# A nanobody against a bacterial short-chain dehydrogenase/reductase

This site poses a mixed chemical problem. Several arginines, with acidic residues nearby, sit beside a patch of small and hydrophobic side chains, so a binder must cover nonpolar surface while finding partners for the charges it encloses. The target is a bacterial short-chain dehydrogenase/reductase (SDR), and the binder is a 126-residue nanobody with three variable loops, CDR1 to CDR3. Every structure and binding effect described here is computed rather than measured.

Target sequence: MGPFTDDLLQNKVVLITGGATGLGRAMGEKFAQLGAKLAICGRREEVLQQTADELRQLGCEVWHQTCDVRDPAQITALVDAAELHYGGIDVLVNNAAGNFISPTERLSPRAVDAVLNIVLHGTFYTTLEVGKRWIEQGKNGTMLNIVTTYASTGSGYVVPSAAAKAGVLALTRSLAVEWASYGIRQVAIAPGPFPTEGAWSRLSPTPELEQKMIDRTPPATRWRRGGIGQPGRLSHLGLCRLY

Starting nanobody: QVQLQESGGGLVQAGGSLTLSCAVSGLIFIIQALGWFRQAPGKEREFVAAINANSGSTYYTDSVKGRFTISRDNAKNTVFLQMNSLKPEDTAVYYCAASPFFFDDFIDDERIYEYWGQGTQVTVSS

Folding the sequences together gives this model.
Amino acid sequence: MGPFTDDLLQNKVVLITGGATGLGRAMGEKFAQLGAKLAICGRREEVLQQTADELRQLGCEVWHQTCDVRDPAQITALVDAAELHYGGIDVLVNNAAGNFISPTERLSPRAVDAVLNIVLHGTFYTTLEVGKRWIEQGKNGTMLNIVTTYASTGSGYVVPSAAAKAGVLALTRSLAVEWASYGIRQVAIAPGPFPTEGAWSRLSPTPELEQKMIDRTPPATRWRRGGIGQPGRLSHLGLCRLY
Amino acid sequence: QVQLQESGGGLVQAGGSLTLSCAVSGLIFIIQALGWFRQAPGKEREFVAAINANSGSTYYTDSVKGRFTISRDNAKNTVFLQMNSLKPEDTAVYYCAASPFFFDDFIDDERIYEYWGQGTQVTVSS
């Protein structure tokens, strides 16, 4: 009901895709501090094990399993094992994060497919698996979908990521309506824009190409920084919007 | 669009060292990740190491951790793989690769790498 209070996470099982590193790990640590039990997945067993060991040393309850979110059979196996270990899943965090910069006319279809398969399809497949189970079980739950501000405003040179995240935002909005009667809530979280930190600054584009990138970027994002309305306890993760 | 040229391969005795280089040219600003892969005879190509082009964060497969170091020289647009304590199992063709993506959970998946060099042979004799 209330989307994000400390009480909502006490003893809640939170499944985080990409939870071993970066933003996924940071969210996991925060959720565990709020009382959550963690299930984390990713493709690299050693990385998952190392992160799980480090989180346990911090007092977190954590379980992990490998999963490539591009493979629905691995998602089924992941969710089966997580339910066996914890008895159920209360929160799904769809966290497919990454950078992509290219003039759109120079993209290969393979590059477009790579982004869509990881970001959009991976979110879709985990949402289907977990959502179908919650509906069948008569169980309430919350899905937290990580998006970017580009999903609604557009930005040049990040077109496949922007398209994929717009698709995730559309999925979030539509399922907020469709699955509300089942008690399944949908939250979109937009961490701040991609940091562009240049170890490669000396490899920067020609001045002409750089100017083209600037000229094609819309004015500053229309999302408010520091929150859309009152994003609650998740405001430290960037922009948050309950749907 | 992005061109990659490896150099520095050769024959080395077990326990020895080699440094591989990868000269990067073309549309360098689109690169988000650079990596090294290797293919031993009769085996699938496998991940060795990668570096985030923006942050400089590094990633290694388990079998090379502590022995290999990936690094870069931005002034020369060059990525290096320093290989120490070489073993016969390290014998392979080594490929430099670049990706317009950075997904840390997928950094070791060759399918995200769009641009590839021609490869350089490393042979470690026992």

Numbering runs sequentially along each chain and follows no antibody scheme. Each trial makes two replacements in the parent sequence, meaning the best design so far, so neither can be judged entirely alone.

Trial 1. N52I changes a CDR2 asparagine with no lasting target contact, and I107T a CDR3 isoleucine that grazes target Arg44. The variant's predicted affinity, set against the parent sequence, comes out behind. No reliable pose emerges, and such sparse original contacts do not explain the loss. The starting sequence remains the parent.

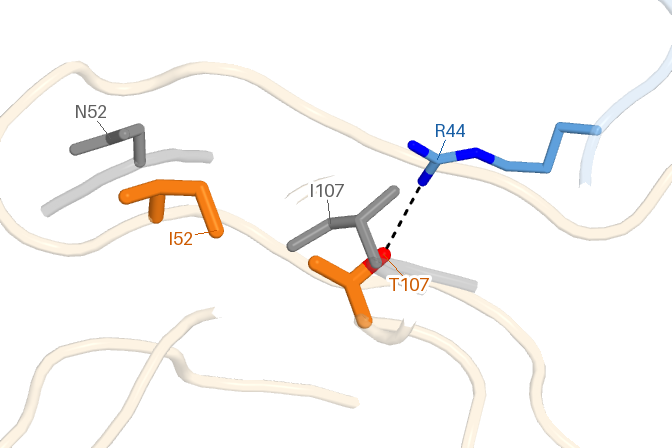
Replacements I107T and N52I with target Arg44, showing old side chains in gray, new ones in orange and target residues in blue. Each close-up shows one of several predicted models, with close polar atoms joined by dashes; a bond that most other predictions lack is treated as absent in the text.

Trial 2. A53I enlarges a CDR2 residue that has no regular partner on the target. F102Y adds a hydroxyl to a CDR3 residue whose backbone hydrogen-bonds to that of target Asn99. Under these replacements, predicted affinity moves downward, and both are dropped. Tyr102 keeps the backbone bond and Ile53 finds no steady contact, but the pose shifts and binder Gln32 leaves target Asn99. Added bulk at either position may disturb how the loops sit.

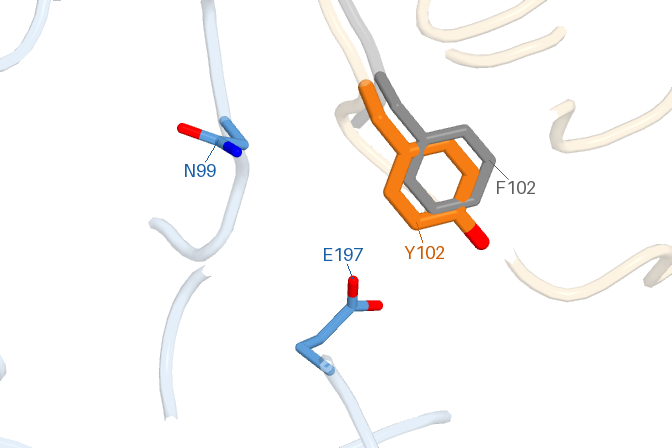
Replacement F102Y with target Asn99 and Glu197.

Trial 3. F101L removes a CDR3 ring that rests on target Phe100, Ala111, Ala114 and Val115. D108S, in the same loop, removes an aspartate that forms a salt bridge with target Arg43 and lies against Arg44. The variant is predicted to engage the target less strongly than the parent sequence does, and is set aside. Its placement is uncertain, but reduced hydrophobic coverage and a lost charge pair are both plausible causes.

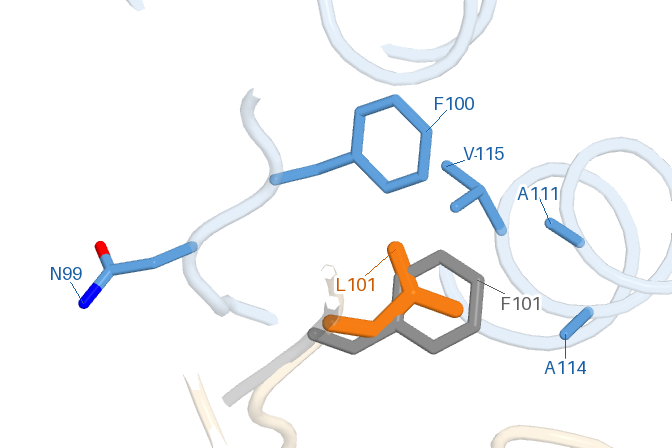
Replacement F101L with target Asn99, Phe100, Ala111, Ala114 and Val115.

Trial 4. F106L changes the CDR3 phenylalanine lying against target Arg43, Arg70 and Ile118, while E114V removes a glutamate that hydrogen-bonds to target Ser108. Under this variant, interaction with the target is predicted to be strongly disfavoured, so the parent stands. The model gives no dependable pose. Leucine lacks the flat aromatic face that suits arginine, and valine's side chain cannot hydrogen-bond, so either could contribute.

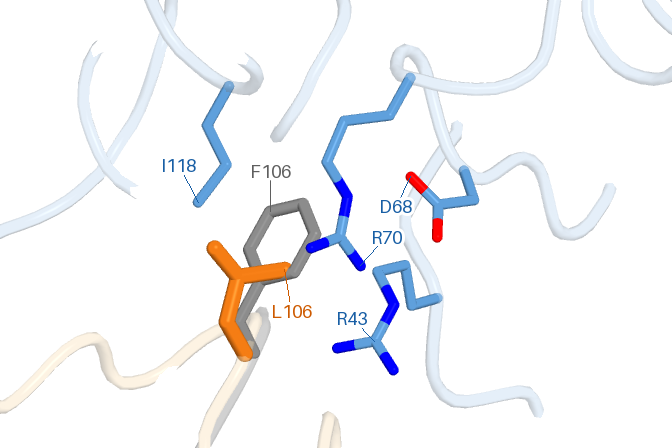
Replacement F106L with target Arg43, Asp68, Arg70 and Ile118.

Trial 5. N54R changes a CDR2 residue that brushes target Asn99 and residues 198 to 200. D104E lengthens a CDR3 acid that touches and hydrogen-bonds to target Thr21, and bonds through its backbone to target Arg44. The calculation places the variant above the parent sequence, and it becomes the new parent. Glu104 keeps those contacts, while Arg54 only skims target Ile101. Binder Asp105 gains a salt bridge with target Arg44 and binder Gln32 reaches target Ile101, although binder Phe29 leaves target Leu209. The benefit may therefore come indirectly, from better-seated neighbours.

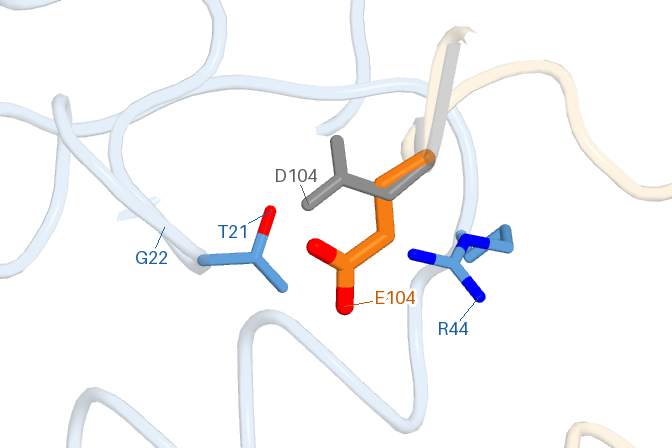
Replacement D104E with target Thr21, Gly22 and Arg44.

Trial 6. F102H alters the residue paired with the backbone of target Asn99, and E104D restores the shorter acid beside target Thr21 and Arg44. It would seem that the pair leaves predicted affinity much lower, and neither is kept. No trustworthy pose results. Since Asp104 is compatible with the starting pose, suspicion falls on the polar histidine, though this trial cannot isolate it.

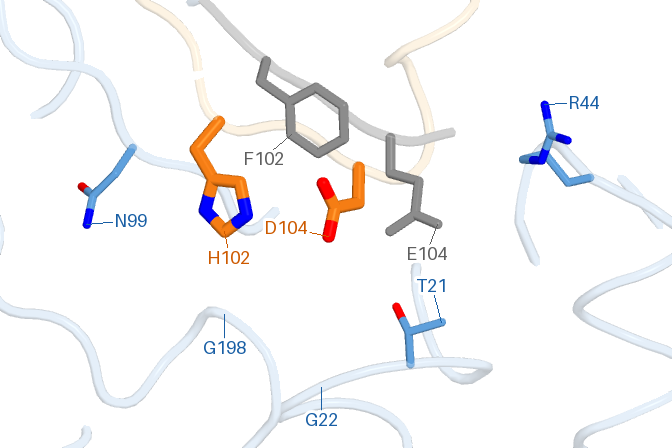
Replacements F102H and E104D with target Thr21, Gly22, Arg44, Asn99 and Gly198.

Trial 7. D105S removes a CDR3 aspartate that lies against target Gly42 and Arg43, hydrogen-bonds with Arg43 and pairs with the charge of Arg44. I107E introduces an acid where isoleucine only grazes that same Arg44. The variant's computed affinity, set against the parent sequence, comes out far behind, and it is discarded. No clear pose is found. Net charge is unchanged, which suggests that the placement of an acid matters more than its mere presence.

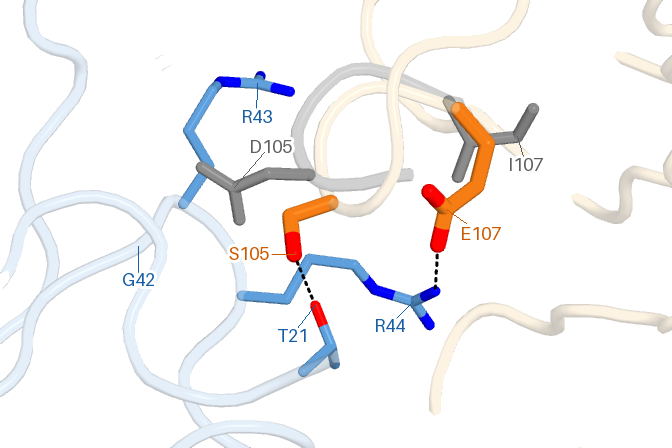
Replacements D105S and I107E with target Thr21, Gly42, Arg43 and Arg44.

Trial 8. F103W enlarges the CDR3 ring that sits against target Ala97, Gly98, Ile118 and Val119. E114Y changes the hydrogen-bond partner of target Ser108. Under these replacements, predicted affinity moves sharply downward, leaving the parent in place. The complex cannot be modelled with confidence. Tryptophan may be too large for this patch, although losing Glu114 could also be responsible.

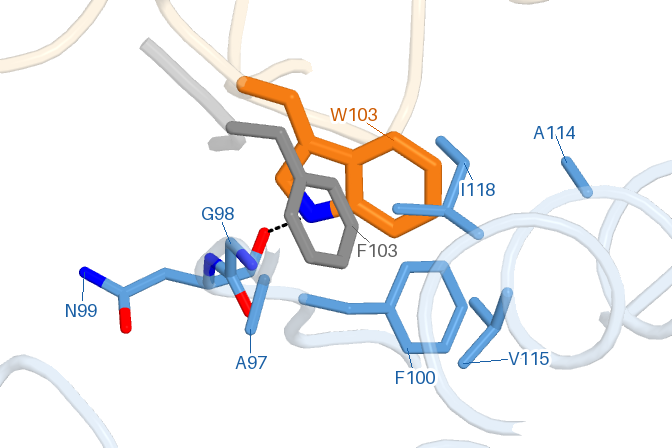
Replacement F103W with target Ala97, Gly98, Asn99, Phe100, Ala114, Val115 and Ile118.

Trial 9. Y59W enlarges a CDR2 residue in slight contact with target Arg44, and F106Y adds a hydroxyl to the ring against target Arg43, Arg70 and Ile118. The variant is expected to engage the target less strongly than the parent sequence does, and is not carried forward. Trp59 remains peripheral, while Tyr106 keeps the ring's contacts and adds a hydrogen bond to target Asp68. However, binder Glu104 and Asp105 lose their bonds to target Arg44. One new hydrogen bond may not repay that disruption.

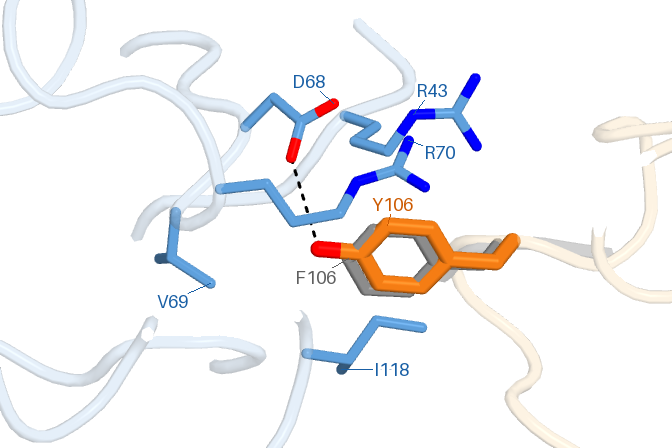
Replacement F106Y with target Arg43, Asp68, Val69, Arg70 and Ile118.

Trial 10. Q32E puts a charge on a CDR1 residue touching target Asn99 and Ile101. F103N puts a small amide in place of the ring against target Ala97, Gly98, Ile118 and Val119. Under this variant, the modelled interaction is disfavoured, and the parent is retained. Glu32 keeps only faint contact, and Asn103 trades hydrophobic packing for a hydrogen bond to the backbone of target Ala97. Binder Phe101 shifts toward target Gly98 and Ile118, while hydrogen bonds from binder Pro100 and Glu104 disappear. Polar groups probably serve this nonpolar patch poorly.

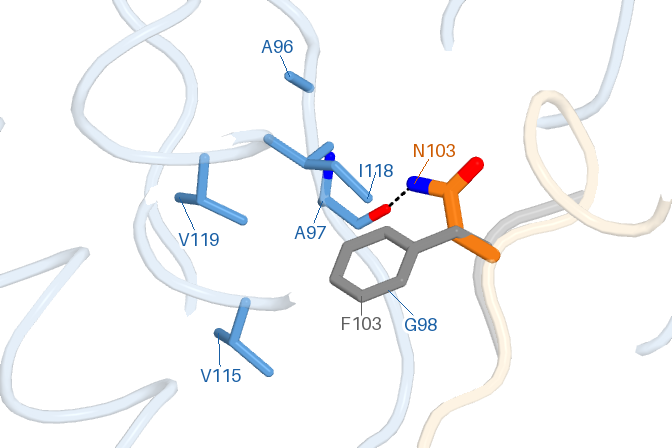
Replacement F103N with target Ala96, Ala97, Gly98, Val115, Ile118 and Val119.

Trial 11. F101R puts a positive charge in place of the ring on target Phe100, Ala111, Ala114 and Val115. D105Y puts a ring in place of the acid at target Arg43 and Arg44. The prediction places this variant far below the parent sequence, and it is dropped. Its pose is unresolved, but both changes look mismatched: one brings charge to a greasy surface, and the other withdraws a partner from the arginines.

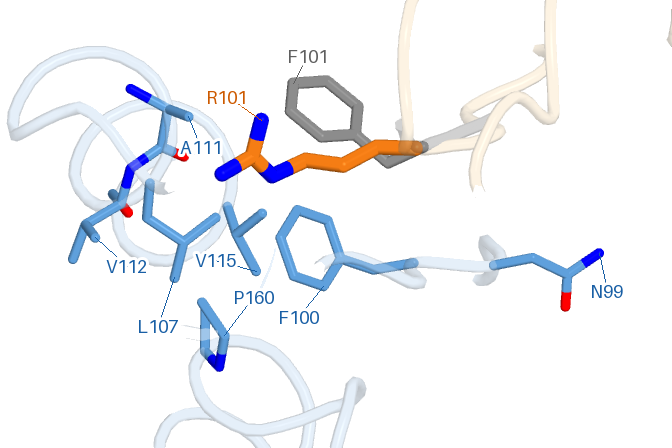
Replacement F101R, with the variant laid onto the earlier design's pose, beside target Phe100, Leu107, Ala111, Val112 and Val115.

Trial 12. P100A changes a CDR3 proline that rests on target Phe100 and makes a backbone hydrogen bond with target Ile101. F106E swaps the ring against target Arg43, Arg70 and Ile118 for an acid. It would seem that these replacements leave computed affinity much lower, so neither is adopted. No convincing pose appears. Glutamate might suit the arginines, but it would cover target Ile118 poorly and approach target Asp68, while alanine may loosen the loop.

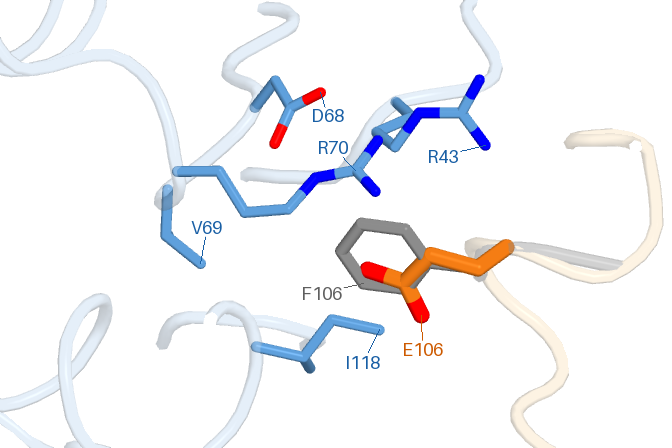
Replacement F106E, with the variant laid onto the earlier design's pose, beside target Arg43, Asp68, Val69, Arg70 and Ile118.

Trial 13. F106M puts a flexible chain in place of that same ring, and D108W removes an acid paired with target Arg43. The variant's predicted affinity, set against the parent sequence, comes out far behind, and the parent is unchanged. Again the binder cannot be placed reliably. Only tyrosine, of the replacements so far at position 106, has preserved a pose, hinting that aromatic character matters there. The lost salt bridge may contribute too.

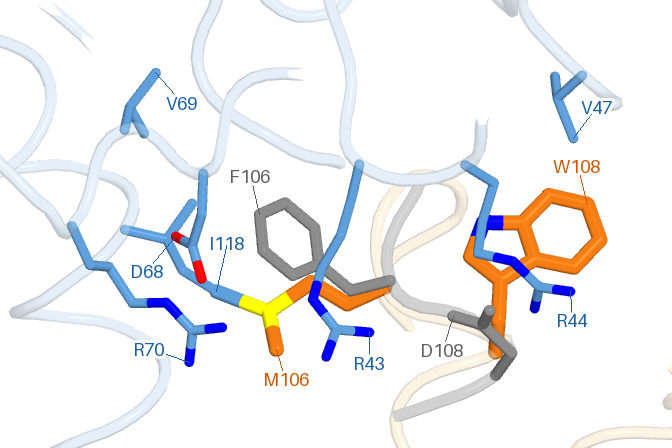
Replacements F106M and D108W with target Arg43, Arg44, Val47, Asp68, Val69, Arg70 and Ile118.

Trial 14. R111S removes a CDR3 arginine that sits near the like charge of target Arg70 and bonds through its backbone to target Arg110. I112V trims its neighbour, which brushes target Ile118. Under these replacements, predicted affinity moves upward, and both enter the parent sequence. Ser111 keeps the backbone bond and hydrogen-bonds to target Arg70, Val112 touches the target only lightly, and binder Asp109 gains packing against target Arg43. Exchanging repulsion for a hydrogen bond is the likeliest explanation, though valine may share the credit.

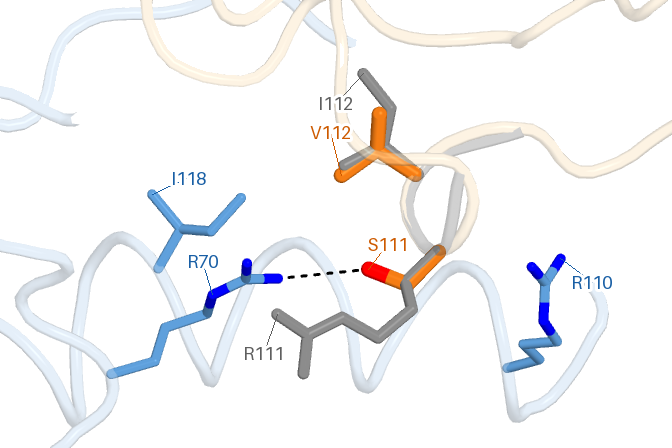
Replacements R111S and I112V, with the old binder laid onto the new pose, beside target Arg70, Arg110 and Ile118.

Trial 15. Y59F removes a hydroxyl from the residue skimming target Arg44. D109T neutralises a CDR3 aspartate that forms salt bridges with target Arg43 and Arg70, despite lying near target Asp68. The variant is predicted to engage the target far less strongly than the parent sequence does, and is set aside. Phe59 stays marginal, and Thr109 offers only a hydrogen bond to target Arg43. Binder Glu104 exchanges its backbone bond to target Arg44 for a salt bridge, apparently without compensating. Bridging the arginines probably outweighs the cost of a neighbouring acid.

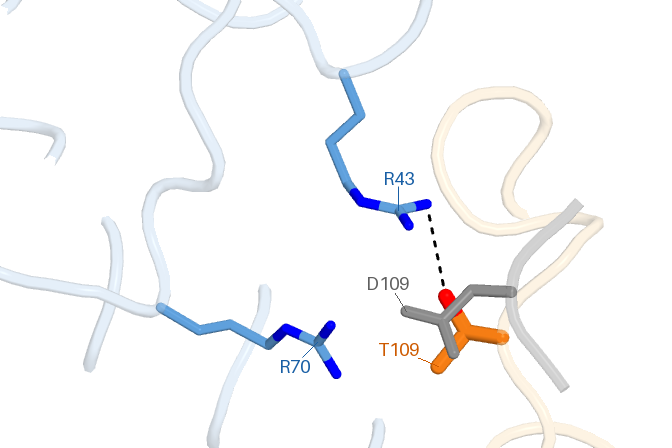
Replacement D109T with target Arg43 and Arg70.

Trial 16. I30T changes a CDR1 residue resting on target Ser102. F103I puts a branched aliphatic chain in place of the ring, which now touches target Ala97, Gly98, Val115, Ile118 and Val119. Under this variant, interaction is predicted to be favoured, and it becomes the parent sequence. Thr30 also reaches target Pro103, while Ile103 settles against target Ala96, Ala97 and Ile118. Binder Phe29 gains target Tyr157 and binder Glu114 bonds to the backbone of target Ser108, though bonds to target Arg110 are lost. Given the tryptophan and asparagine trials, a compact hydrophobe may fit position 103 best, but the CDR1 change could also explain the gain.

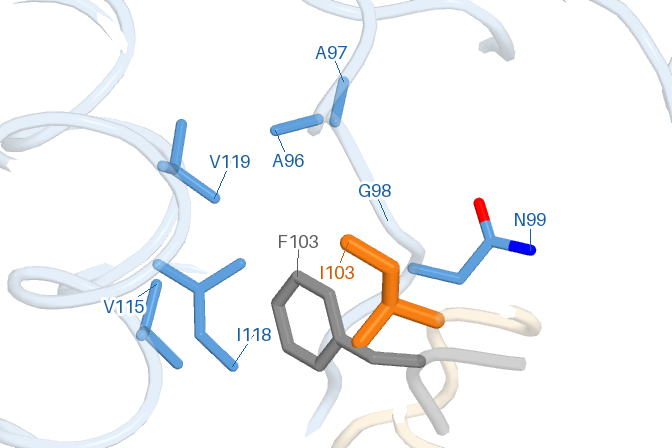
Replacement F103I with target Ala96, Ala97, Gly98, Asn99, Val115, Ile118 and Val119.

Trial 17. R54K changes the CDR2 arginine that skims target Ile101, and P100G removes the proline ring resting on target Phe100. The calculation places the variant far below the parent sequence, and both replacements are dropped. Lys54 has no lasting contact. Gly100 keeps the backbone bond to target Ile101 but loses the packing, and binder Ile103 leaves target Ile118 as binder Phe101 moves onto it. As in the alanine trial, the loop may miss proline's rigidity and nonpolar surface.

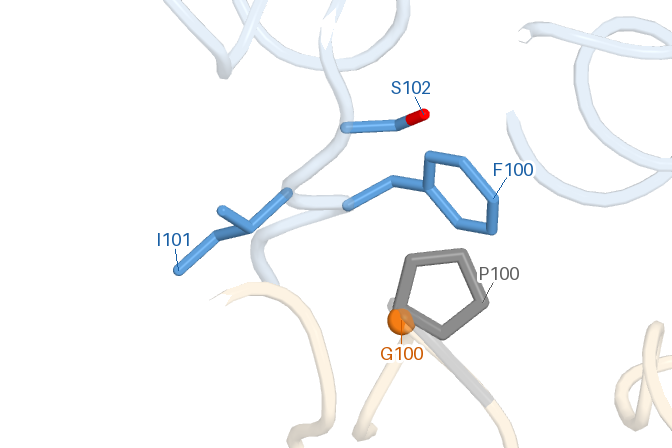
Replacement P100G with target Phe100, Ile101 and Ser102.

The best design overall comes from trial 16 and carries I30T, N54R, F103I, D104E, R111S and I112V. It is predicted to bind far better than the starting nanobody, although its modelled interface is only moderately certain.

Final nanobody: QVQLQESGGGLVQAGGSLTLSCAVSGLIFTIQALGWFRQAPGKEREFVAAINARSGSTYYTDSVKGRFTISRDNAKNTVFLQMNSLKPEDTAVYYCAASPFFIEDFIDDESVYEYWGQGTQVTVSS

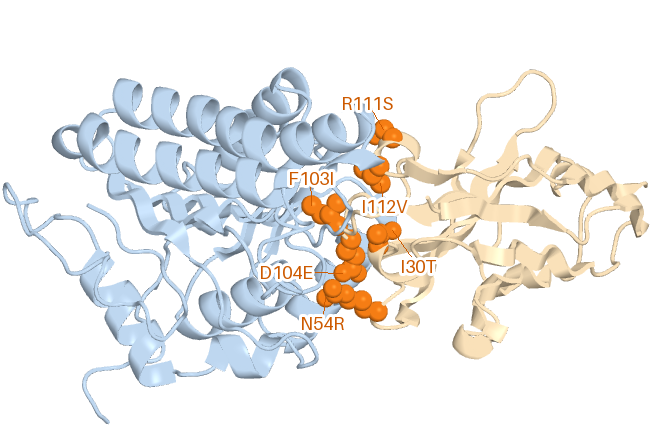
The whole final complex, with the target in pale blue, the binder in pale orange and side chains that differ from the start as orange spheres.

The predictions favour a binder whose CDR3 carries most of the interface, with CDR1 supporting it along target residues 101 to 103. Because the replacements come in pairs, each positional preference is an inference. On the nonpolar side, the favoured binder has rigid Pro100 and aromatic Phe101 against target Phe100, Phe102 paired with the backbone of target Asn99, and a compact hydrophobe such as Ile103 against target Ala97 and Ile118.

On the charged side, the predictions favour acids at binder positions 104, 105, 108 and 109, facing target Thr21, Arg43, Arg44 and Arg70. They also favour binder Phe106 against the arginines, a small neutral hydrogen-bonding residue at 111, and Glu114 beside target Ser108. They argue against removing those acids or the ring at 106, loosening position 100, putting a very bulky or polar side chain at 103, or bringing positive charge close to target Arg70.